# Mutating a minibinder against a Cohnella BclA C-terminal domain protein

The target is the BclA C-terminal domain-containing protein from Cohnella sp. CIP 111063.

Target sequence: MALVTGASYNQDPGVGRGYFSSFEPLGTNGTVQINNSNVPVRLVITRYGGLPPFEVDIPGNSTFAVSINHIQTIGVLNIGGLIASGSVNLFIPE

Starting binder sequence: MKIELTVFNDDKEVKKILEADEEGRVYINGVEIPVVKKPYEDYIAVLMSNDDLKKLKGGKVVPREV

Here is the predicted structure of the unmutated complex.
């Protein structure tokens, strides 16, 4: 059964915020979903184990989902010029 | 490449096993869902418009390579 945690975001232009941090040594494996309203955002997932951050720019009015391992932090940066809003959710399988 | 998409609607889940075409595209109920996977990376992702998500009657989407 998947464990779900998440947050709504509402961020002025240029503002980045973190919404999840793992303190487990190998991080958290799961699916990160962004439901993004009309302003583009950048999803940044830092990872344990010396892995490079995962970064992607998500267009407005789009939903993005990535299944990814070793999650350390999950952050959302408003890369647009208006207030960005949406939701960021983490689903953990089994 | 085979991909399992799990779409959740109000605690009900639907799992689909799909094979991507040569250009990495899959279709569910007429909705094109581009699959994002780079060589030598250990993640898999999908991107869809919010209107396309409504067509799937889903709120949560979980991609997995099978």

Every structure here is predicted, and every binding outcome is computed rather than measured.

## N50M

Predicted binding to the target is preserved under N50M. Asn50, in the binder's helix, hydrogen-bonds to target Asn36 and Thr63. Methionine gives up those bonds but keeps the backbone bond to target Asn61 and lies against Asn61, Ser62 and Thr63. Binder Met48 and Val61 also gain packing, which may offset the loss. The starting sequence remains the working design.

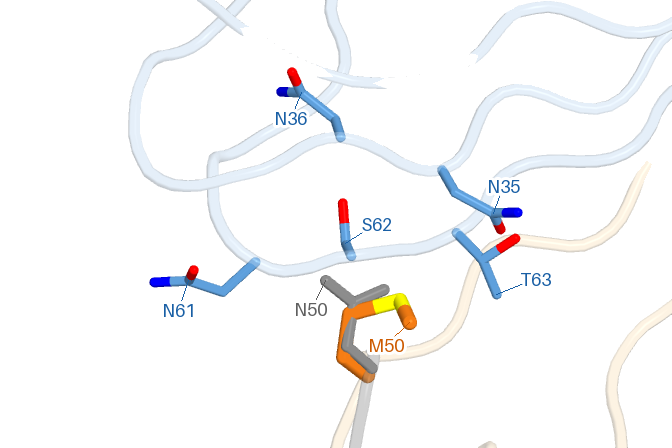
N50M, with the old side chain gray, the new one orange, and target Asn36, Asn61, Ser62 and Thr63 among the residues in blue. In every panel, a dashed line is a polar contact in that particular model; the text goes by what most predictions agree on, which may be fewer bonds.

## K60D

When it comes to K60D, modelled binding gets worse. Binder Lys60 rests against target Phe91, probably through its long aliphatic stem. Aspartate has no such stem and reverses the charge, but the variant cannot be placed reliably on the target, so the cause is uncertain. Lys60 stays.

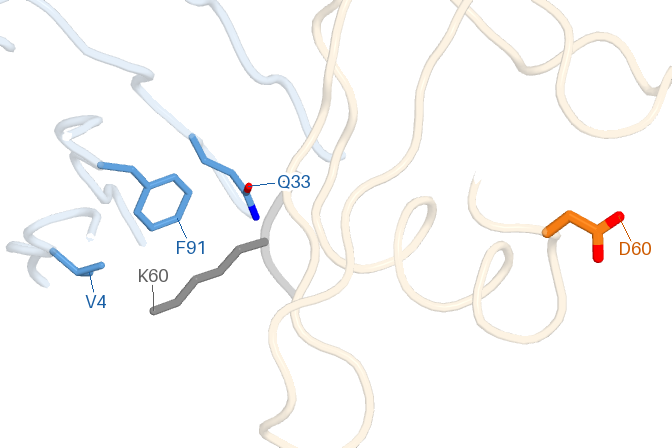
K60D laid onto the working design's pose, beside target Val4, Gln33 and Phe91.

## Y43V, I44L and M48T

The binder is modified through Y43V, I44L and M48T, and its predicted affinity falls sharply. Its loop residue Tyr43 covers target Phe54, Val66 and Ile68, while Ile44 and Met48, in its fifth strand, pair backbones with target Ser67 and Thr63. The variant has no convincing binding mode and is dropped. Losing the aromatic ring could be responsible, but the three effects cannot be separated.

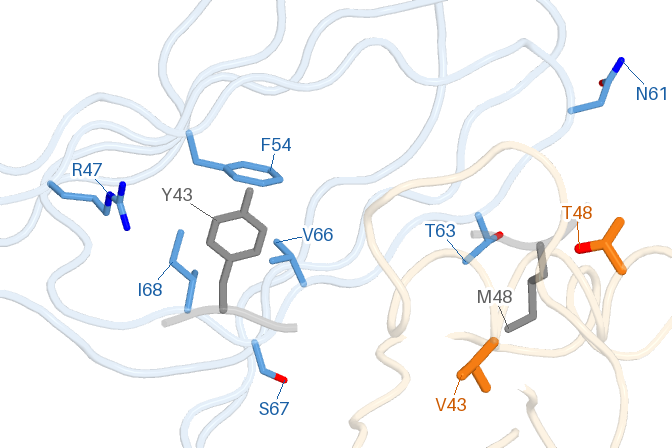
Y43V and M48T superposed on the working design's pose, with target Phe54, Thr63, Val66 and Ile68.

## V62S

V62S renders the binder much less sticky toward the target in the prediction. Val62, in the binder's sixth strand, sits against target Thr31, and with serine the docking becomes uncertain. I infer that this spot needs nonpolar surface that a small hydroxyl side chain cannot supply. Valine is retained.

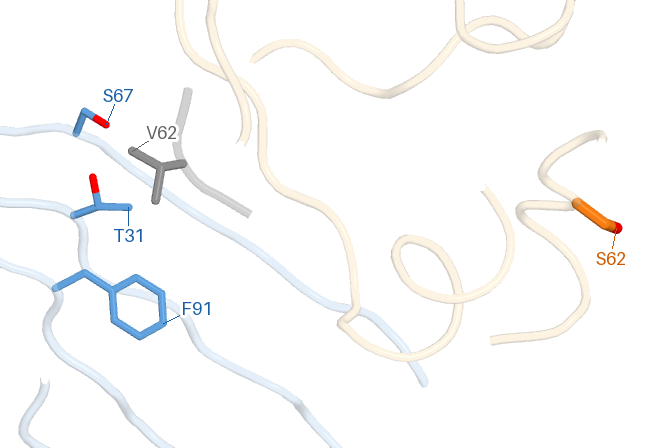
V62S overlaid on the working design's pose, near target Thr31, Ser67 and Phe91.

## L53F

The computed outcome of L53F is a complex of about unchanged stability. Leucine and phenylalanine both reach from the binder's helix to target Thr63. There seems to be room for a larger hydrophobe but no reward for it, and the working design keeps leucine.

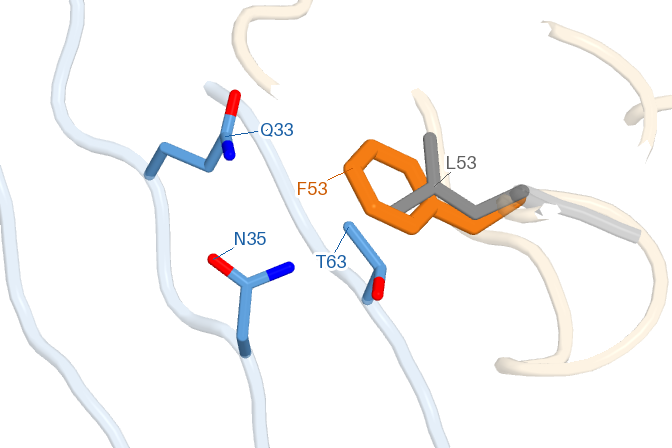
L53F with target Gln33, Asn35 and Thr63.

## L53N, V62A and P63G

Under L53N, V62A and P63G, predicted binding is severely impaired. The original residues meet target Thr63, Thr31 and Ala65 respectively, and binder Pro63 adds a backbone hydrogen bond to target Ser67. Each mutation removes nonpolar surface, and glycine also loosens the chain, so any of them could contribute. The variant finds no dependable position and is set aside.

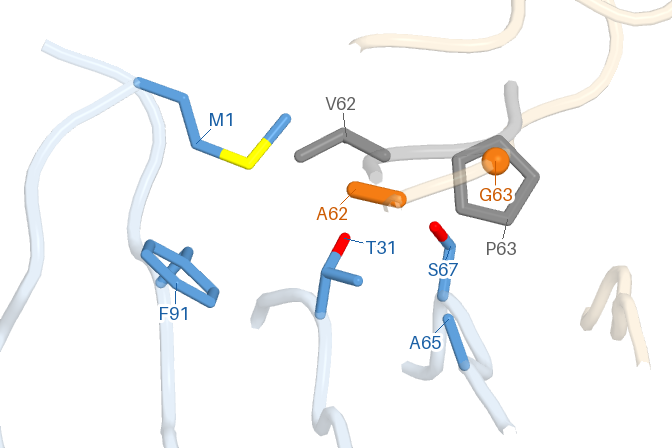
V62A and P63G with target Thr31, Ala65, Ser67 and Phe91.

## A45G

With A45G, modelled binding gets far better. Ala45, in the binder's fifth strand, presses on target Phe64 and Val66, whereas glycine only grazes that stretch. Meanwhile binder Val36 gains contact with target Phe54 and Phe64, and binder Asp42 with target Asn69. My reading is that the methyl group acts as a spacer, and removing it lets the surrounding residues settle onto the target. This variant becomes the working design.

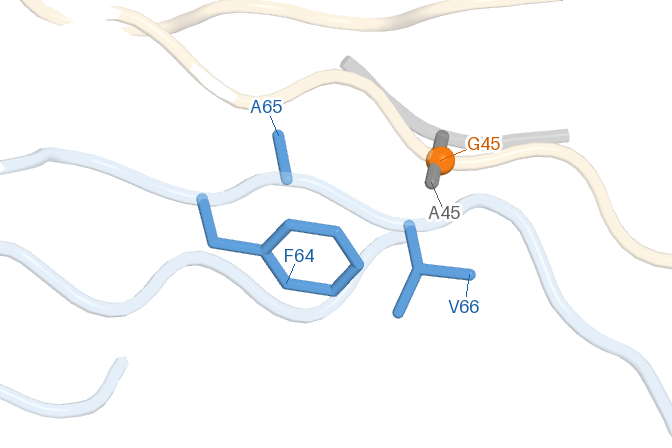
A45G opposite target Phe64, Ala65 and Val66.

## S49P

S49P modifies the end of the binder's fifth strand, and expected affinity falls. Serine and proline both just brush target Asn61 and Ser62, although farther away binder Asp42 loses its packing against target Asn69. Proline may strain the strand, but the local contacts do not explain the decline. Ser49 stays.

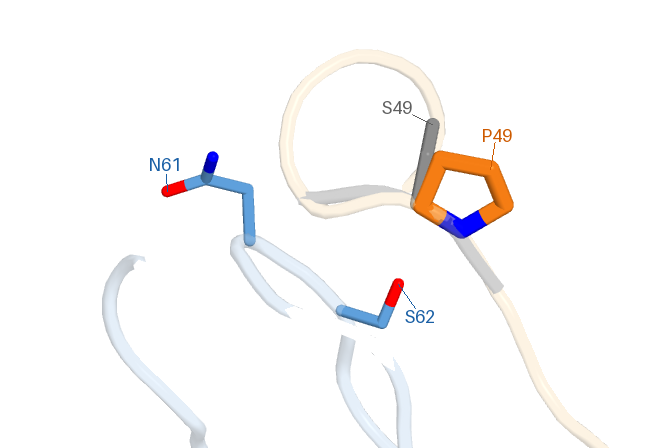
S49P beside target Asn61 and Ser62.

## G59D

In the model, G59D makes the binder neither noticeably more nor less sticky. Binder residue 59 hydrogen-bonds to target Gln33 through its backbone, which aspartate does too. Binder Tyr43 loses a contact with target Arg47 at no evident net cost. The working design is unchanged.

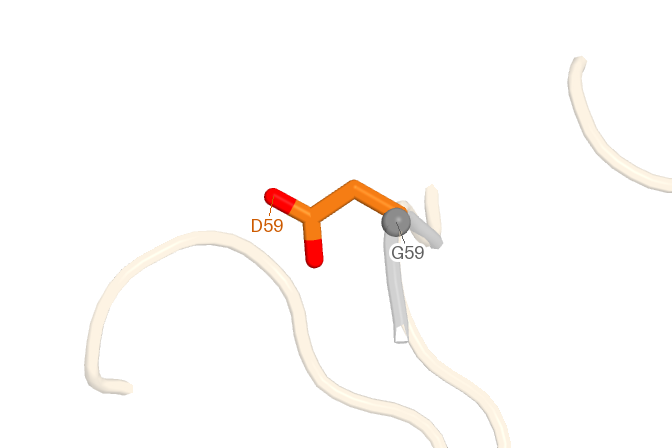
G59D, with no target residue near enough to draw.

## Y43T, G45L and L47M

Together, Y43T, G45L and L47M are predicted to destabilize the complex greatly. Binder Thr43 keeps target Val66 and Ile68 but lacks tyrosine's reach to Arg47 and Phe54. Binder Met47 retains leucine's partners, target Pro59 and Phe64, and adds Ile58.

Binder Leu45 now lies against target Phe54, Phe64 and Val66, while binder Val36 loses both rings and binder Glu41 loses its salt bridge to target Arg47. That fits the idea of a spacer at position 45, without isolating it. None of these mutations is kept.

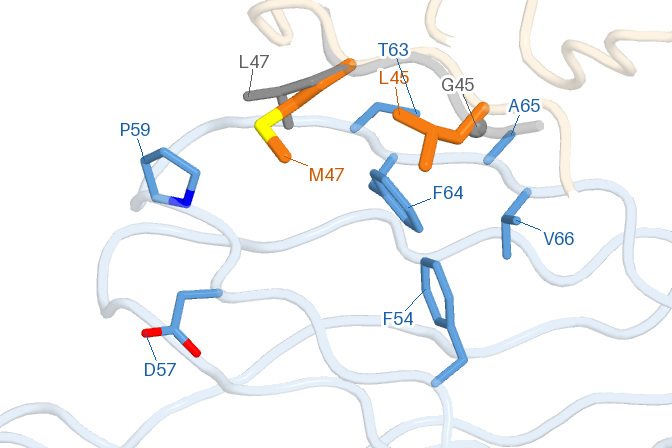
G45L and L47M with target Phe54, Pro59, Phe64 and Val66.

## V46S

Computed binding is badly impaired under V46S. Binder Val46 pairs its backbone with target Ala65 in the middle of the fifth strand. Serine could make the same bond in principle, yet no trustworthy complex emerges. Valine's β-branched side chain favors an extended strand and may be what holds this one in shape, so it stays.

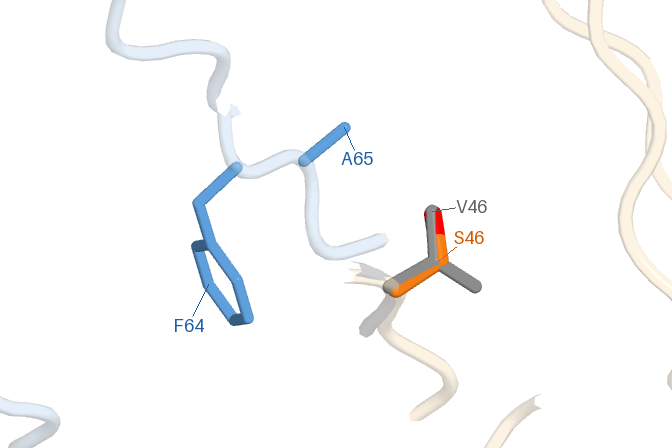
V46S next to target Phe64 and Ala65.

## E41P

As for E41P, predicted binding gets worse. Glu41, in a binder loop, forms a salt bridge with target Arg47, while proline makes no lasting contact. Its neighbors suffer too: Asp42 lets go of target Asn69, and Tyr43 of target Arg47. Both the lost charge and a reshaped loop may matter. The mutation is discarded.

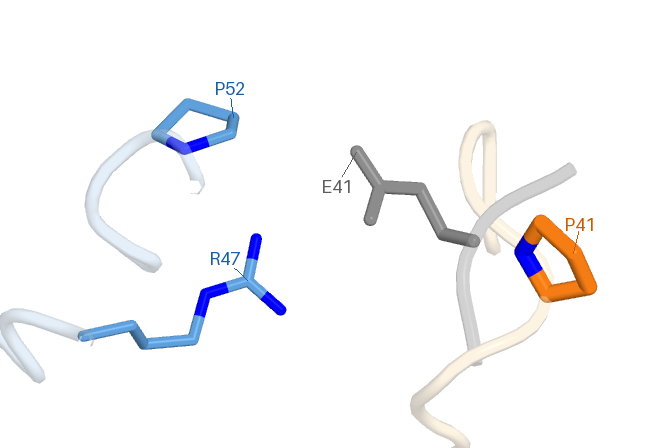
E41P with target Arg47 and Pro52.

## A20V, N50K and G59D

Through A20V, N50K and G59D, the binder's expected affinity rises. Its loop position 20 has no persistent target contact with either side chain. Lys50 keeps the backbone bond and packing with target Asn61 but sheds asparagine's other contacts, and Asp59 keeps the backbone bond to target Gln33. Binder Asp42 and Tyr43 lose packing with target Asn69 and Arg47 respectively.

These contacts do not explain the gain. G59D alone was about neutral, and no single mutation can be credited. All three enter the working design.

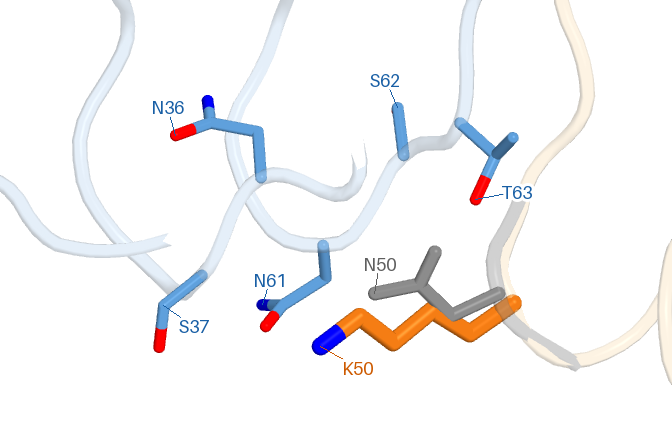
N50K with target Asn36, Ser37, Asn61, Ser62 and Thr63.

## L53S

L53S leaves the binder less sticky in the prediction. Binder Leu53 leans on target Thr63, which serine scarcely reaches. Since phenylalanine was tolerated here, the position appears to need hydrophobic bulk more than an exact shape. Leucine remains.

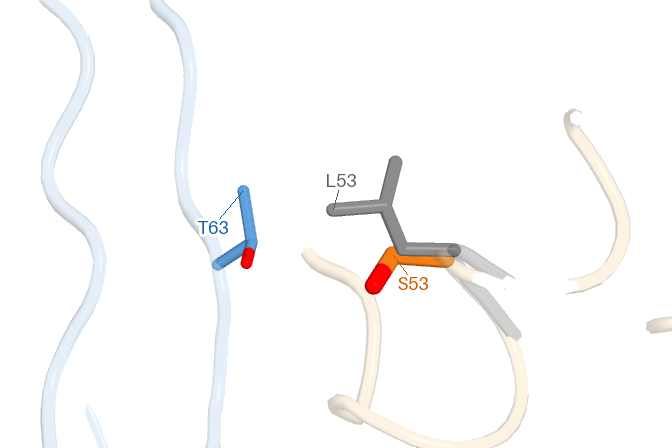
L53S facing target Thr63.

## V46L

The modelled outcome of V46L is a much less stable complex. The backbone bond from binder residue 46 to target Ala65 survives, so the contacts offer no explanation. Leucine is hydrophobic but, like serine, lacks β-branching, which suggests that valine's shape or strand preference is what counts. Val46 is kept.

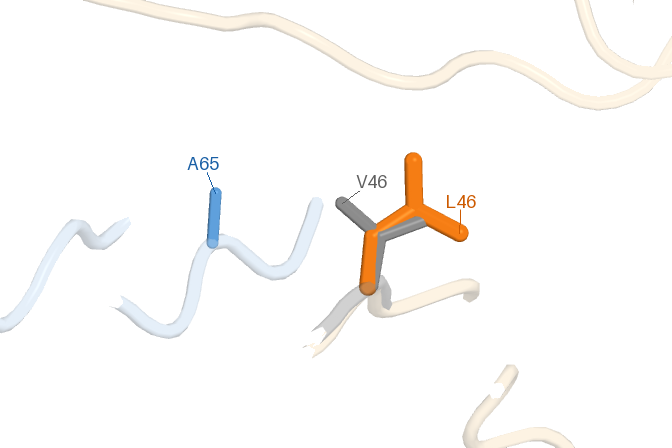
V46L alongside target Ala65.

## F8D, S49A and D59N

Under F8D, S49A and D59N, predicted binding is heavily impaired. In the working design, binder Phe8 contacts target Met1, Ser49 skims target Asn61 and Ser62, and Asp59 bonds to target Gln33. The variant cannot be docked with any certainty and is not kept. Replacing an aromatic ring with a charge could cost packing or disturb the fold, but the other two mutations may share the blame.

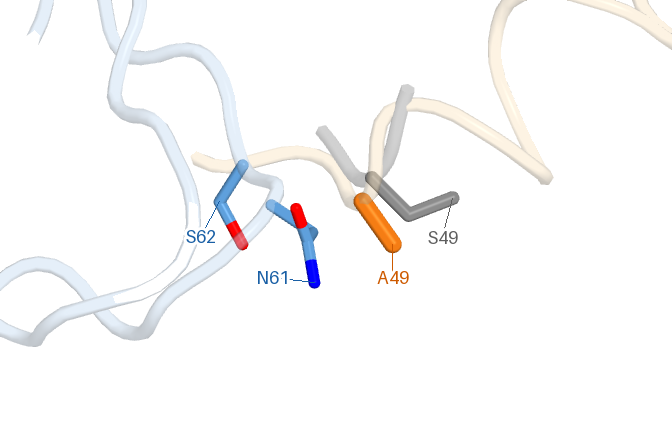
S49A near target Asn61 and Ser62.

## D59E

When it comes to D59E, computed binding gets far worse. Binder Asp59 holds target Gln33 only through its backbone, and glutamate keeps the charge while adding one methylene. Even so, the binder's placement becomes unreliable, a result the contacts cannot account for. Asp59 stays.

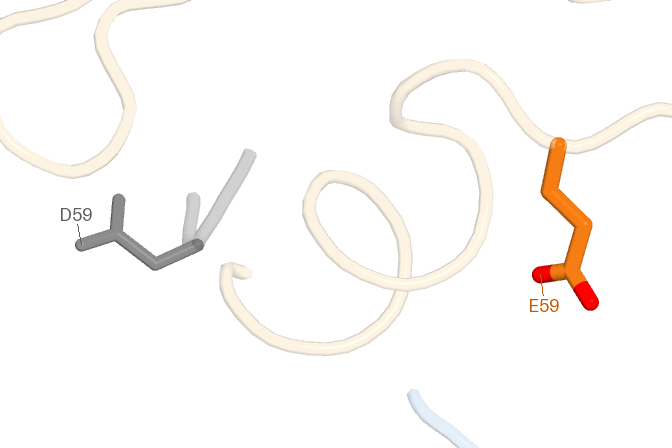
D59E laid onto the working design's pose, with no target residue close enough to show.

## P34K

P34K modifies the binder's fourth strand, and predicted affinity rises. Neither proline nor lysine makes sustained contact with the target, though binder Lys50 picks up packing against target Ser62. The effect is presumably indirect, perhaps because replacing proline restores a backbone NH and relaxes the strand that carries Val36. The mutation joins the working design.

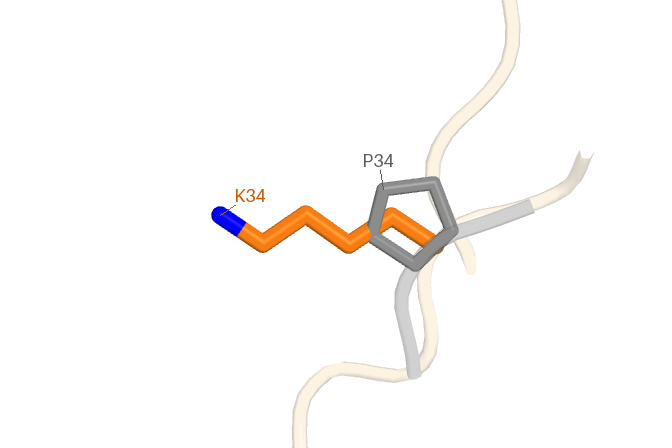
P34K, with no target residue within drawing range.

## The final design and what the target wants

The best design overall carries A20V, P34K, A45G, N50K and G59D. It is predicted to bind far better than the start, with a confidently modelled interface.

Final sequence: MKIELTVFNDDKEVKKILEVDEEGRVYINGVEIKVVKKPYEDYIGVLMSKDDLKKLKGDKVVPREV

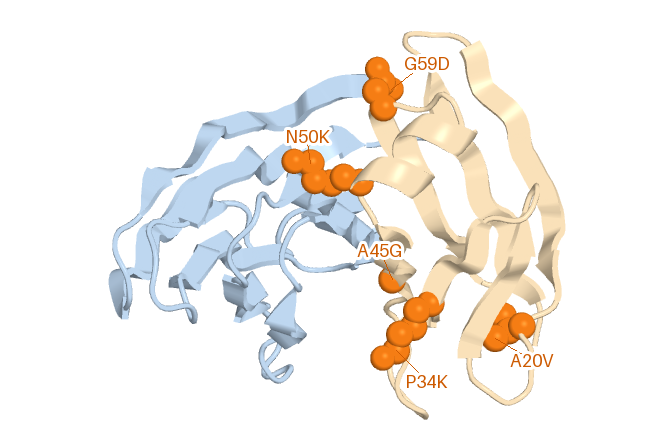
The final complex, with the target pale blue, the binder pale orange, and side chains that differ from the start as orange spheres.

The predictions favor a binder that extends the target's sheet, pairing the backbones of Ile44, Val46, Met48 and residue 50 with target Ser67, Ala65, Thr63 and Asn61. They prefer valine at 46 and glycine at 45, which apparently lets binder Val36 reach target Phe64. Position 50 is more permissive, accepting asparagine, methionine or, alongside other mutations, lysine.

Around that strand, they favor nonpolar cover: binder Tyr43 on target Phe54, Val66 and Ile68, Leu47 on target Pro59 and Phe64, and a large hydrophobe at 53 on target Thr63. In the binder's sixth strand, Lys60 and Val62 cover target Phe91, Val62 also meets target Thr31, and Pro63 lies on target Ala65. Binder Glu41 and Asp42 supply acidic partners for target Arg47.

The predictions disfavor proline at binder positions 41 and 49, serine at 46, 53 and 62, leucine at 46, aspartate at 60, glutamate at 59, and probably any added bulk at 45. Even conservative substitutions can be costly in these models where only the backbone bonds to the target.